The target was a GrlR family regulatory protein from Achromobacter.

Target sequence: MLNGLWHLVFQVPGDHGGGAVVIDGGKALGGDAACTYIGKITEQDGEVSGELAIRYVNRAFPPLIPQLPNYTVVVIGRLDGKSLKLVGTLPGVPGAPEISITGTKHTDL

Starting antibody Fv, numbered sequentially along each chain: VH: EVQLVESGGVVVQPGGSLRLSCAASGFTIDKSTLSWVRQAPGKGLEWVSLIITKIDLTYYADSVKGRFTISRDNSKNSLYLQMSSLRAEDTALYYCASNTSGSKEKPGFGMNVWGKGTTVTVSS VL: DIQMTQSPSSLSASVGDRVTITCQASQVIDTFLNWYQQKPGKAPKLLIYDASSLYTGVPSRFSGSGSGTDFTFTISSLQPEDIATYYCQQGLSPSRTFGPGTKVDIK

Folding the sequences together gives this model.
């Protein structure tokens, strides 16, 4: 079940980061020390799709992608029990690498 | 002491090629954002190219796209600008500049380290 | 690319005067704006980042303000060593375009 509190790990070439997101009824709200995540993530038959707007808000911390403060991540992947495996793309940032995203559910809603 | 030192600027013919180098010391480039910025004689600053070294993401000014290539060599702690199809309007002092966000230095997204530049002259 | 403009292109003022320079972006850049000083024959120096944050070692007579598209740089009391050209630069987009610069001279 997609609804819940998720711990996310984001991987880019040569680095990684983490954050948390609550997914409830297709709405996704979360963040990390530097950025907020706001968007929509839905699931049908184990297939997950959606998008997250990433906004750099806490200037005391660097963002995962250096010097890239605001962007949208479009995600596609699969839900398997309490695990998410997603691939993210950045359509507003030509040439950006794909982001590997893994999630672990910590709490049902 | 953090430092950037550019080299390789010479006089070159129109249509020619040239590679500029920028040696970094006092910090490692693999966690930095680096740029080439040029200044034509008597003119303002013009951003040329940027690399986000962590993810190898590169950007170019429209005036140089397809002609210039930014690159780096982590083992030499160096940034490069490969220039080709050079034109008279490429004549400038070329600076290497870096954002070195460390624990004490908080430049935001600003370029806080600059070299002294290397001069490229494109003339017949 | 985000285009940057500055006003005025040049100015002359007396020592002790308040100097104000404006910068405009062609699209909203939030507070991702930097100010640089370039003295004749020298490399640029970062003065202000994130529109209003003073970089390490920069004298407090320098300040910046603004957000969105309209930004202001101020020297509260102009000093002889402030003769330079001042550039704004947007930092939102990786295409780090500069403004055309404002030359500041002493009368």
């Amino acid at each position: 079940m997609l609804n819940g509190l998720w711990h996310l790990v984001f991987q880019v070439p040569g680095d990684h980061g983490g954050g948390a997101v609550v997914i409830d009824g297709g709405k996704a709200l979360g963040g990390d020390a530097a950025c907020t995540y706001i968007g929509k993530i839905t699931e049908q038959d184990g297939e997950v799709s959606g998008e997250l707007a990433i906004r750099y808000v806490n200037r005391a911390f660097p963002p995962l992608i250096p010097q890239l403060p605001n962007y949208t991540v479009v995600v596609i992947g699969r839900l398997d029990g309490k695990s998410l495996k997603l691939v993210g793309t950045l359509p507003g940032v030509p040439g950006a690498p794909e982001i590997s995203i893994t999630g672990t559910k910590h709490t049902d809603l | 002491e953090v430092q950037l030192v550019e080299s390789g600027g010479v006089v070159v013919q129109p249509g020619g090629s040239l590679r500029l180098s920028c040696a970094a010391s006092g910090f490692t480039i693999d966690k930095s954002t680096l740029s080439w910025v040029r200044q034509a004689p008597g003119k303002g600053l013009e951003w040329v190219s940027l690399i986000i070294t962590k993810i190898d993401l590169t950007y170019y000014a429209d005036s140089v796209k397809g002609r210039f290539t930014i690159s780096r060599d982590n083992s030499k702690n160096s940034l490069y600008l490969q220039m080709s199809s050079l034109r008279a309007e490429d004549t400038a002092l070329y600076y290497c500049a870096s954002n070195t966000s460390g624990s004490k230095e908080k430049p935001g997204f600003g370029m806080n380290v600059w070299g002294k530049g290397t001069t490229v002259t494109v003339s017949s | 690319d985000i285009q940057m403009t500055q006003s005025p292109s040049s100015l002359s003022a007396s020592v002790g005067d308040r100097v104000t320079i404006t910068c405009q972006a062609s699209q909203v850049i939030d507070t991702f704006l930097n100010w640089y000083q370039q003295k004749p024959g020298k490399a640029p120096k970062l003065l202000i980042y994130d529109a209003s944050s003073l970089y390490t070692g920069v004298p407090s007579r320098f300040s910046g303000s603004g957000s969105g598209t309209d930004f202001t740089f101020t020297i509260s009391s102009l000093q002889p060593e402030d003769i330079a050209t001042y550039y704004c630069q947007q930092g939102l987009s990786p295409s780090r375009t500069f403004g055309p610069g404002t030359k500041v001279d002493i009368k």

All structures and effects on binding described here were predicted by computation, and none was measured.

The first mutant was light-chain G91A, at a CDR-L3 glycine that had no consistent contact with the target. Predicted binding was improved, and this became the parent. Ala91 made no consistent contact either, and light-chain Leu92 lost its contact with target Pro69, so the contacts did not explain the gain.

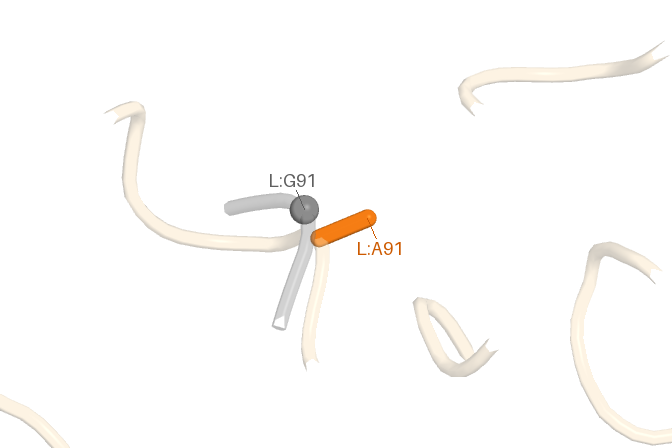
Light-chain G91A, with no target residue near enough to draw; close-ups show the old side chain in gray, the new one in orange and target residues in blue. These views use one predicted model apiece and draw its polar contacts as dashes; the text counts only contacts that most of the models share.

Heavy-chain I55Y+K104E changed a CDR-H2 isoleucine resting on target Pro97 and a CDR-H3 lysine with no regular partner. The pair improved predicted binding, and both mutations were kept. Tyr55 hydrogen-bonded to the backbone of target Pro13 and lay against Pro13, Ile65, Pro66 and Pro97, while Glu104 stayed out of contact. The ring's wider reach may have helped, though its effect could not be separated from the charge reversal.

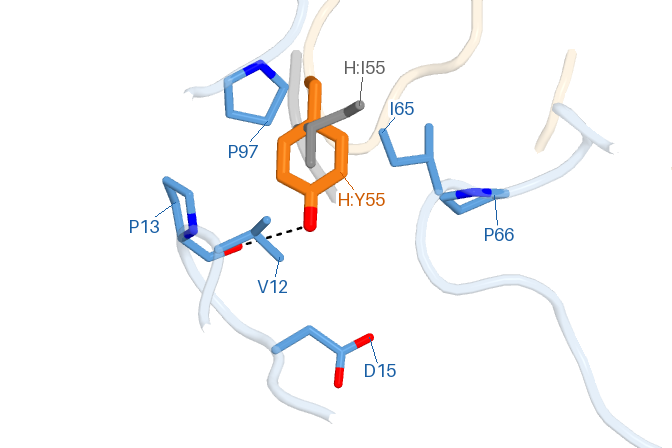
Heavy-chain I55Y, with target Val12, Pro13, Asp15, Ile65, Pro66 and Pro97.

Next came heavy-chain K54N+Y55I. Lys54 had formed a salt bridge with target Asp15 and touched Pro66, beside the newly placed tyrosine. Predicted binding was greatly reduced. Asn54 kept only Pro66, and Ile55 touched target Val12 and Pro97 without the backbone hydrogen bond. A short, neutral amide cannot replace a lysine's ion pair, which was a plausible cause, although both positions had changed.

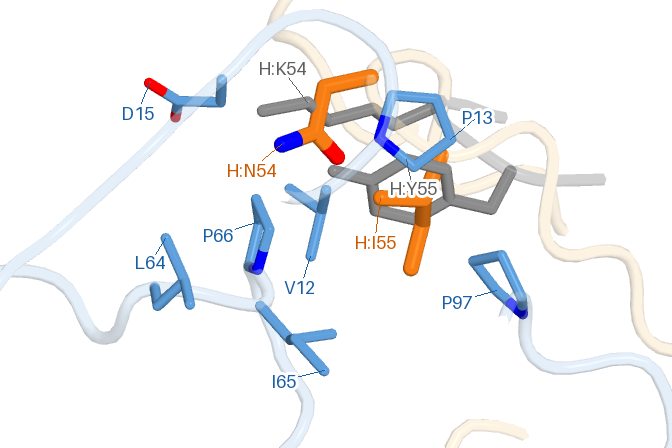
Heavy-chain K54N+Y55I, with target Val12, Pro13, Asp15, Leu64, Ile65, Pro66 and Pro97.

Heavy-chain K54Y + light-chain D30T replaced the lysine paired with target Asp15 and a CDR-L1 aspartate paired with target Arg59. This mutant showed a large reduction in predicted binding. It could not be placed on the target reliably, so no new contacts could be read. Removing charged partners from both chains at once may have been too costly.

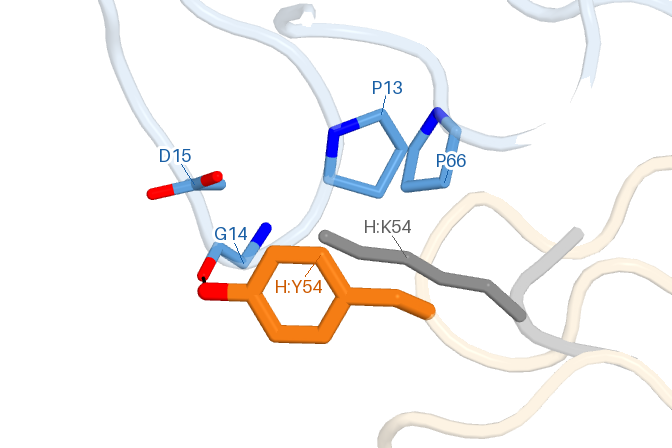
Heavy-chain K54Y, with target Pro13, Gly14, Asp15 and Pro66.

In heavy-chain T33S + light-chain D30N, the threonine had sat against target Gln67 and the aspartate had paired with Arg59. Predicted binding was again sharply reduced. Ser33 still met Gln67, but Asn30 only grazed target Arg55 and Asn70, and light-chain Asp50 lost its packing against Arg59. Asparagine has nearly the shape of aspartate, which suggested that the charge mattered, though the threonine's methyl group might also have been missed.

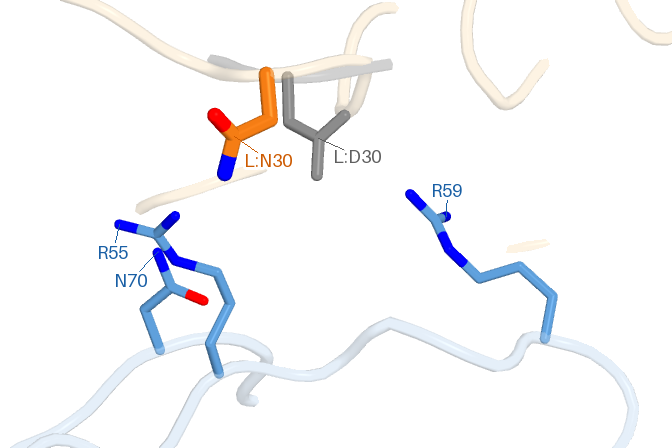
Light-chain D30N, with target Arg55, Arg59 and Asn70.

Heavy-chain Y55V+Y59R exchanged two CDR-H2 tyrosines, the first spread over target Pro13, Ile65, Pro66 and Pro97, the second just brushing Val93. The result was reduced predicted binding. Val55 reached only target Val12 and Pro97, and Arg59 of the heavy chain hydrogen-bonded to the backbone of target Pro94. Valine may have been too small, or arginine poorly suited to such a nonpolar surface.

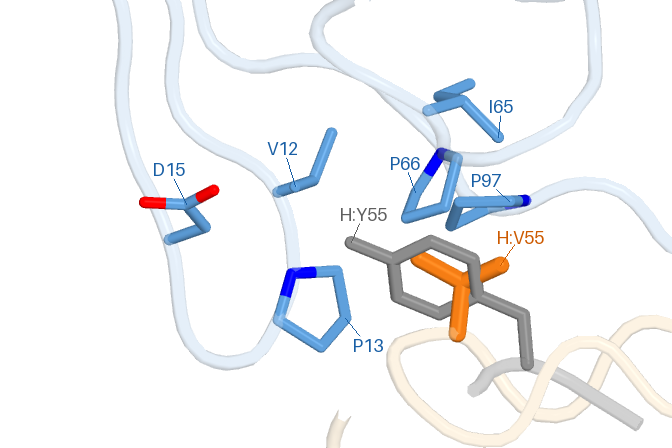
Heavy-chain Y55V, with target Val12, Pro13, Asp15, Ile65, Pro66 and Pro97.

Heavy-chain N99D + light-chain L92G involved both CDR3 loops. Asn99 had hydrogen-bonded to target Gln67, and Leu92 had leaned on Asn70. Predicted binding was reduced by a wide margin. Asp99 hardly reached Gln67, and Gly92 only skimmed target Pro69 and Asn70. Aspartate lacks asparagine's side-chain hydrogen-bond donor and glycine offers no side chain to bury, so either mutation could have been responsible.

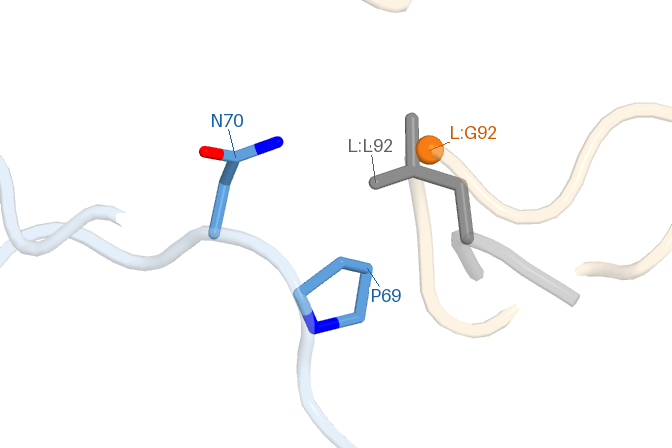
Light-chain L92G, with target Pro69 and Asn70.

Light-chain F32Y+L92F added a hydroxyl to the ring touching target Tyr56, Arg59 and Pro69, and put a ring in place of the leucine at Asn70. Together they greatly reduced predicted binding. Tyr32 traded packing against Tyr56 for a hydrogen bond to its backbone, and Phe92 touched only Asn70. Across the interface, heavy-chain Ile52 and Tyr55 let go of target Pro66 and Ile65, respectively. Accommodating the hydroxyl might have shifted the fit, but the contacts gave no firm explanation.

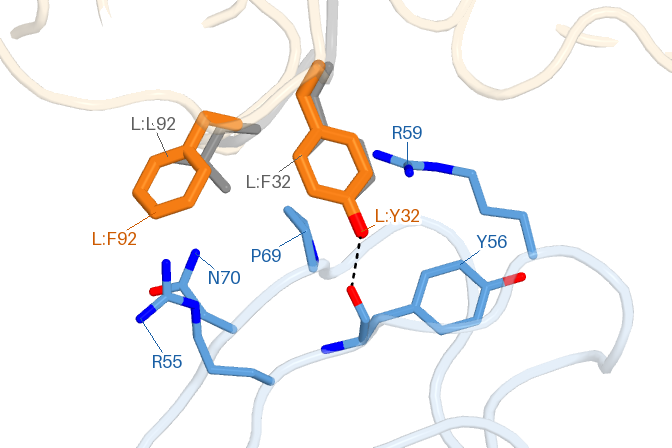
Light-chain F32Y+L92F, with target Arg55, Tyr56, Arg59, Pro69 and Asn70.

Heavy-chain F109L altered only the CDR-H3 ring that lay against target Tyr56, Gln67 and Pro69. Predicted binding was reduced. Leu109 kept Gln67 and Pro69 but no longer reached Tyr56, and heavy-chain Ile52 lost target Pro66. This single mutation suggested that being hydrophobic was not enough here, and that the ring's size and flat face were useful.

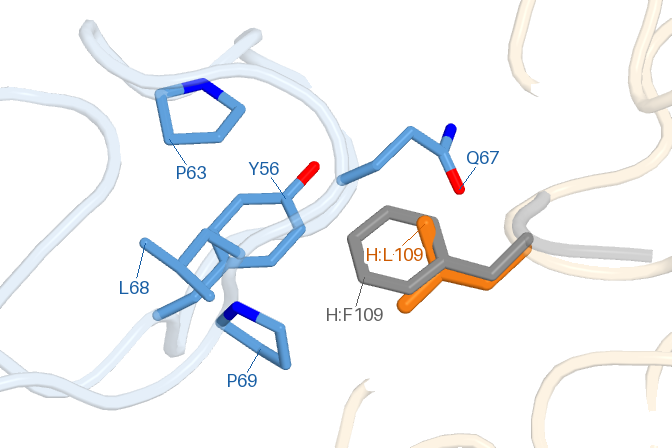
Heavy-chain F109L, with target Tyr56, Pro63, Gln67, Leu68 and Pro69.

Light-chain T31D+L92W replaced a threonine hydrogen-bonded to target Arg59 and the leucine beside Asn70. With these, predicted binding was improved, and the mutant became the parent. Asp31 formed a salt bridge with Arg59, while Trp92 covered target Arg55 and Asn70 and made a backbone hydrogen bond to the latter. Heavy-chain Lys54 and Gly108 also gained hydrogen bonds, to target Leu64 and Gln67, although the Pro66 and Ile65 contacts of heavy-chain Ile52 and Tyr55 lapsed. An acid and a broad indole both suit arginines, and either or both may have contributed.

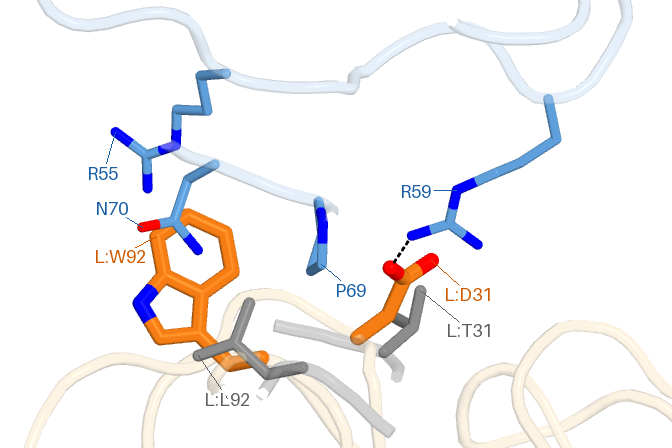
Light-chain T31D+L92W, with target Arg55, Arg59, Pro69 and Asn70.

Heavy-chain Y55I + light-chain S53N took out the tyrosine, now touching target Pro13 and Pro97 and still bonded to the Pro13 backbone, along with a CDR-L2 serine that had no steady partner. This gave improved predicted binding, and both mutations were carried forward. Ile55 nestled against target Val12, Ile65 and Pro97, heavy-chain Ile52 regained Pro66, and Asn53 made no steady contact. The tyrosine was thus dispensable in this parent, which hinted that losing Lys54 had been the trouble in K54N+Y55I.

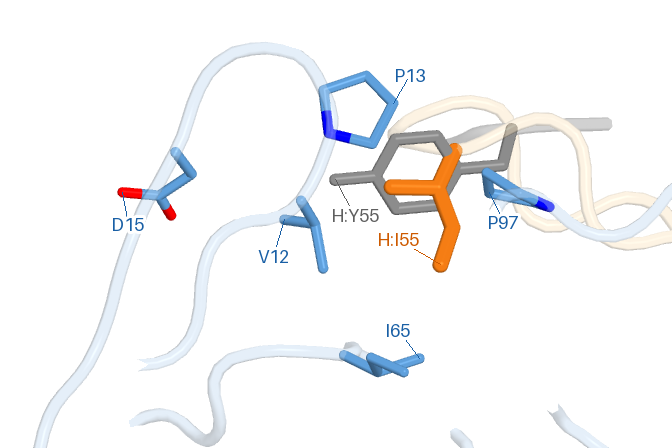
Heavy-chain Y55I, with target Val12, Pro13, Asp15, Ile65 and Pro97.

Heavy-chain I52F enlarged the CDR-H2 residue seated on target Pro66. On its own, it caused a large reduction in predicted binding. Phe52 met target Gln67 and Leu68 instead, while heavy-chain Lys54 lost its bond to Leu64, heavy-chain Ile55 lost Val12 and light-chain Trp92 lost Pro69. The ring was probably too bulky and disturbed the seating of both chains.

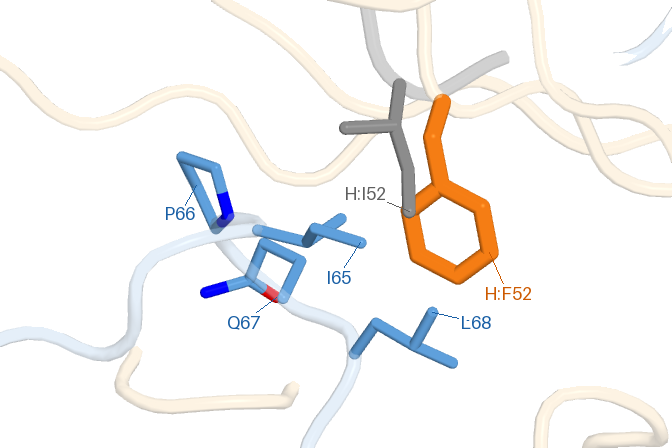
Heavy-chain I52F, with target Ile65, Pro66, Gln67 and Leu68.

Heavy-chain L57I+F109V put beta-branched residues in place of the leucine on target Leu90 and Ala96 and the ring on Tyr56, Gln67 and Pro69. Predicted binding came out reduced. Ile57 retained only Leu90. Val109 made a backbone hydrogen bond to Gln67, but heavy-chain Gly108 lost its own, and the ring's packing was gone. As with F109L, the smaller side chain probably left surface uncovered.

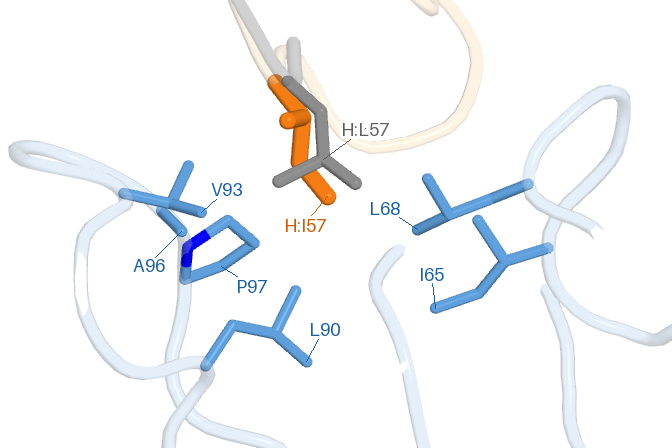
Heavy-chain L57I, with target Ile65, Leu68, Leu90, Val93, Ala96 and Pro97.

Heavy-chain T33N + light-chain F32W changed the threonine against target Gln67 and the phenylalanine now touching Arg59 and Pro69. Predicted binding was essentially unchanged, and the parent stayed. Asn33 kept Gln67, and Trp32 extended to target Tyr56, but heavy-chain Gly108 lost its hydrogen bond. The gains and losses may have cancelled.

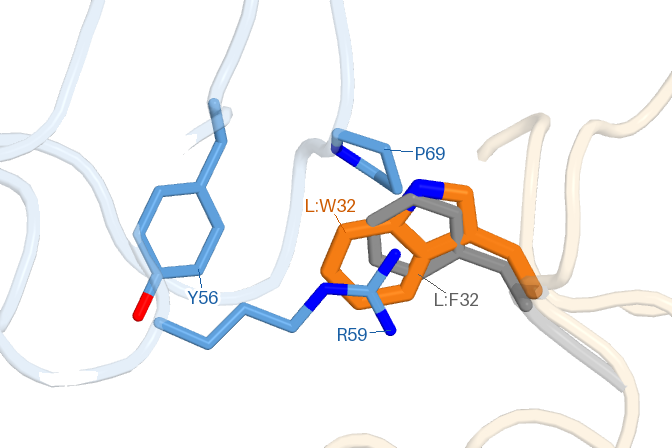
Light-chain F32W, with target Tyr56, Arg59 and Pro69.

Heavy-chain T33S + light-chain F32D revisited the same residues, with their contacts to target Gln67, Arg59 and Pro69. Here predicted binding was strongly reduced. Ser33 hydrogen-bonded to Gln67 and Asp32 formed a salt bridge with Arg59, but light-chain Asp31 lost its own bridge and light-chain Trp92 left Pro69. The new acid seemed merely to displace its neighbor at the price of a ring, although Ser33 could have shared the blame.

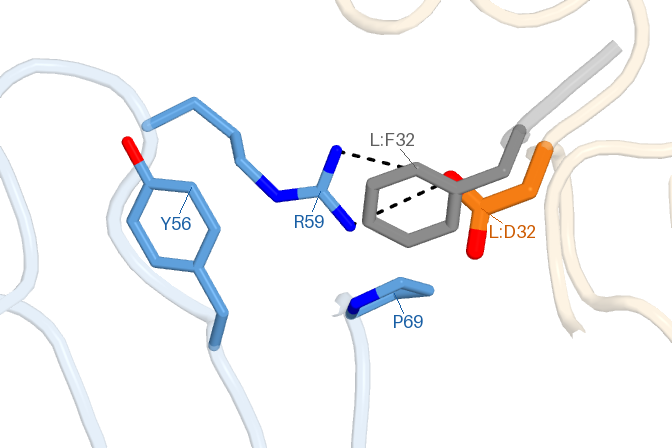
Light-chain F32D, with target Tyr56, Arg59 and Pro69.

Heavy-chain T33Q+Y59F lengthened the residue at target Gln67 and removed the hydroxyl from the tyrosine now resting on Val93. The combination reduced predicted binding. Gln33 reached Pro66 as well as Gln67, and Phe59 stayed on Val93, while heavy-chain Ile55 lost target Val12. The glutamine might have crowded the loop, but the contacts did little to explain the result.

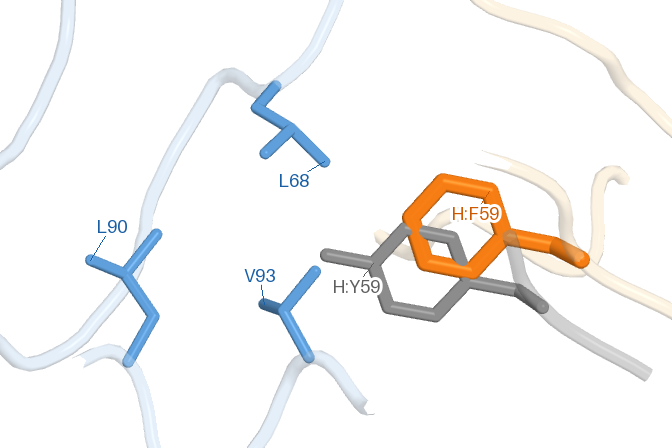
Heavy-chain Y59F, with target Leu68, Leu90 and Val93.

In heavy-chain G108T + light-chain D50G, the glycine had bonded through its backbone to target Gln67, and the CDR-L2 aspartate had paired with Arg59. A steep reduction in predicted binding followed. Both interactions disappeared, and each new residue made only glancing contact with Arg59. Threonine may not have allowed the glycine's backbone conformation, and Gly50 had no charge to offer.

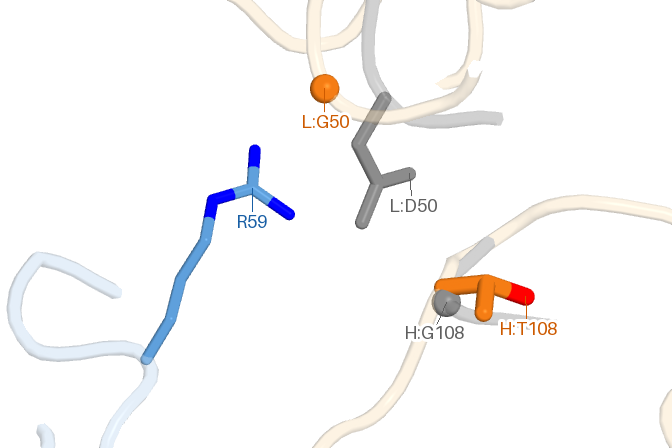
Heavy-chain G108T + light-chain D50G, with target Arg59.

Heavy-chain L57M + light-chain W92L replaced the leucine on target Leu90 and Ala96 and the tryptophan spanning Arg55, Pro69 and Asn70. Predicted binding was much reduced. Met57 shifted to Ala96 and Pro97, Leu92 touched only Asn70, and heavy-chain Lys54 lost its bond to target Leu64. This supported a role for the indole in the earlier gain, though the methionine's departure from Leu90 could also have counted.

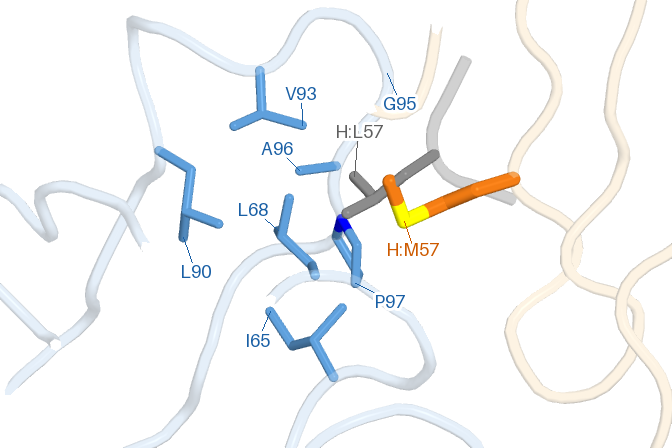
Heavy-chain L57M, with target Ile65, Leu68, Leu90, Val93, Gly95, Ala96 and Pro97.

The best design was therefore the parent produced by heavy-chain Y55I + light-chain S53N. It differed from the start by heavy-chain K104E and light-chain T31D+S53N+G91A+L92W, with heavy-chain position 55 back at isoleucine. Its predicted binding was greatly improved over the start, and its interface was modelled with confidence.

Final sequence: VH: EVQLVESGGVVVQPGGSLRLSCAASGFTIDKSTLSWVRQAPGKGLEWVSLIITKIDLTYYADSVKGRFTISRDNSKNSLYLQMSSLRAEDTALYYCASNTSGSEEKPGFGMNVWGKGTTVTVSS VL: DIQMTQSPSSLSASVGDRVTITCQASQVIDDFLNWYQQKPGKAPKLLIYDASNLYTGVPSRFSGSGSGTDFTFTISSLQPEDIATYYCQQAWSPSRTFGPGTKVDIK

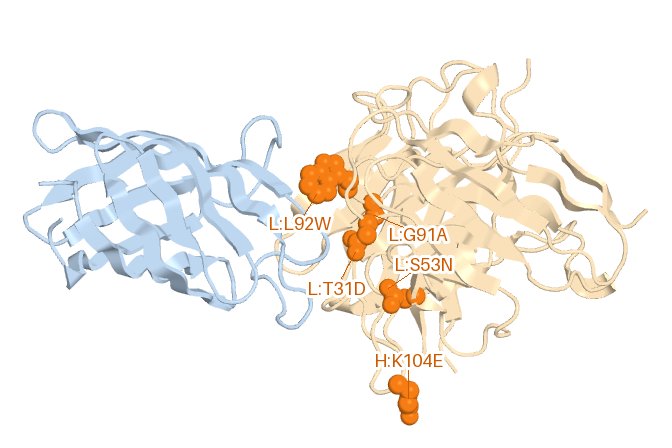
The final complex, with the target in pale blue, the antibody in pale orange and side chains that differ from the start as orange spheres.

The predictions favored a binder that held the target's Leu64 to Asn70 stretch and matched the charges on either side. Target Gln67 took hydrogen bonds from heavy-chain Asn99, the heavy-chain Gly108 backbone and light-chain Arg96, with heavy-chain Thr33 alongside. Around target Pro69, aromatic rings did best: phenylalanine at heavy-chain 109, phenylalanine or perhaps tryptophan at light-chain 32, and tryptophan at light-chain 92. Acids suited the target's arginines, with light-chain Asp30 finally facing Arg55 and Asp31 and Asp50 facing Arg59, while target Asp15 was best met by heavy-chain Lys54.

In CDR-H2, the predictions favored compact Ile52 on target Pro66, isoleucine or tyrosine at 55 near Ile65 and Pro97, Leu57 on Leu90 and Ala96, and Tyr59 on Val93. Light-chain Ala91 also helped, for no visible reason. The clearest things to avoid were a ring at heavy-chain 52 and a smaller aliphatic residue at heavy-chain 109. Paired mutations also argued against neutralizing the salt bridges, shrinking light-chain 92, putting tyrosine or aspartate at light-chain 32, and changing heavy-chain 99 or 108, even when a mutant gained a new polar contact.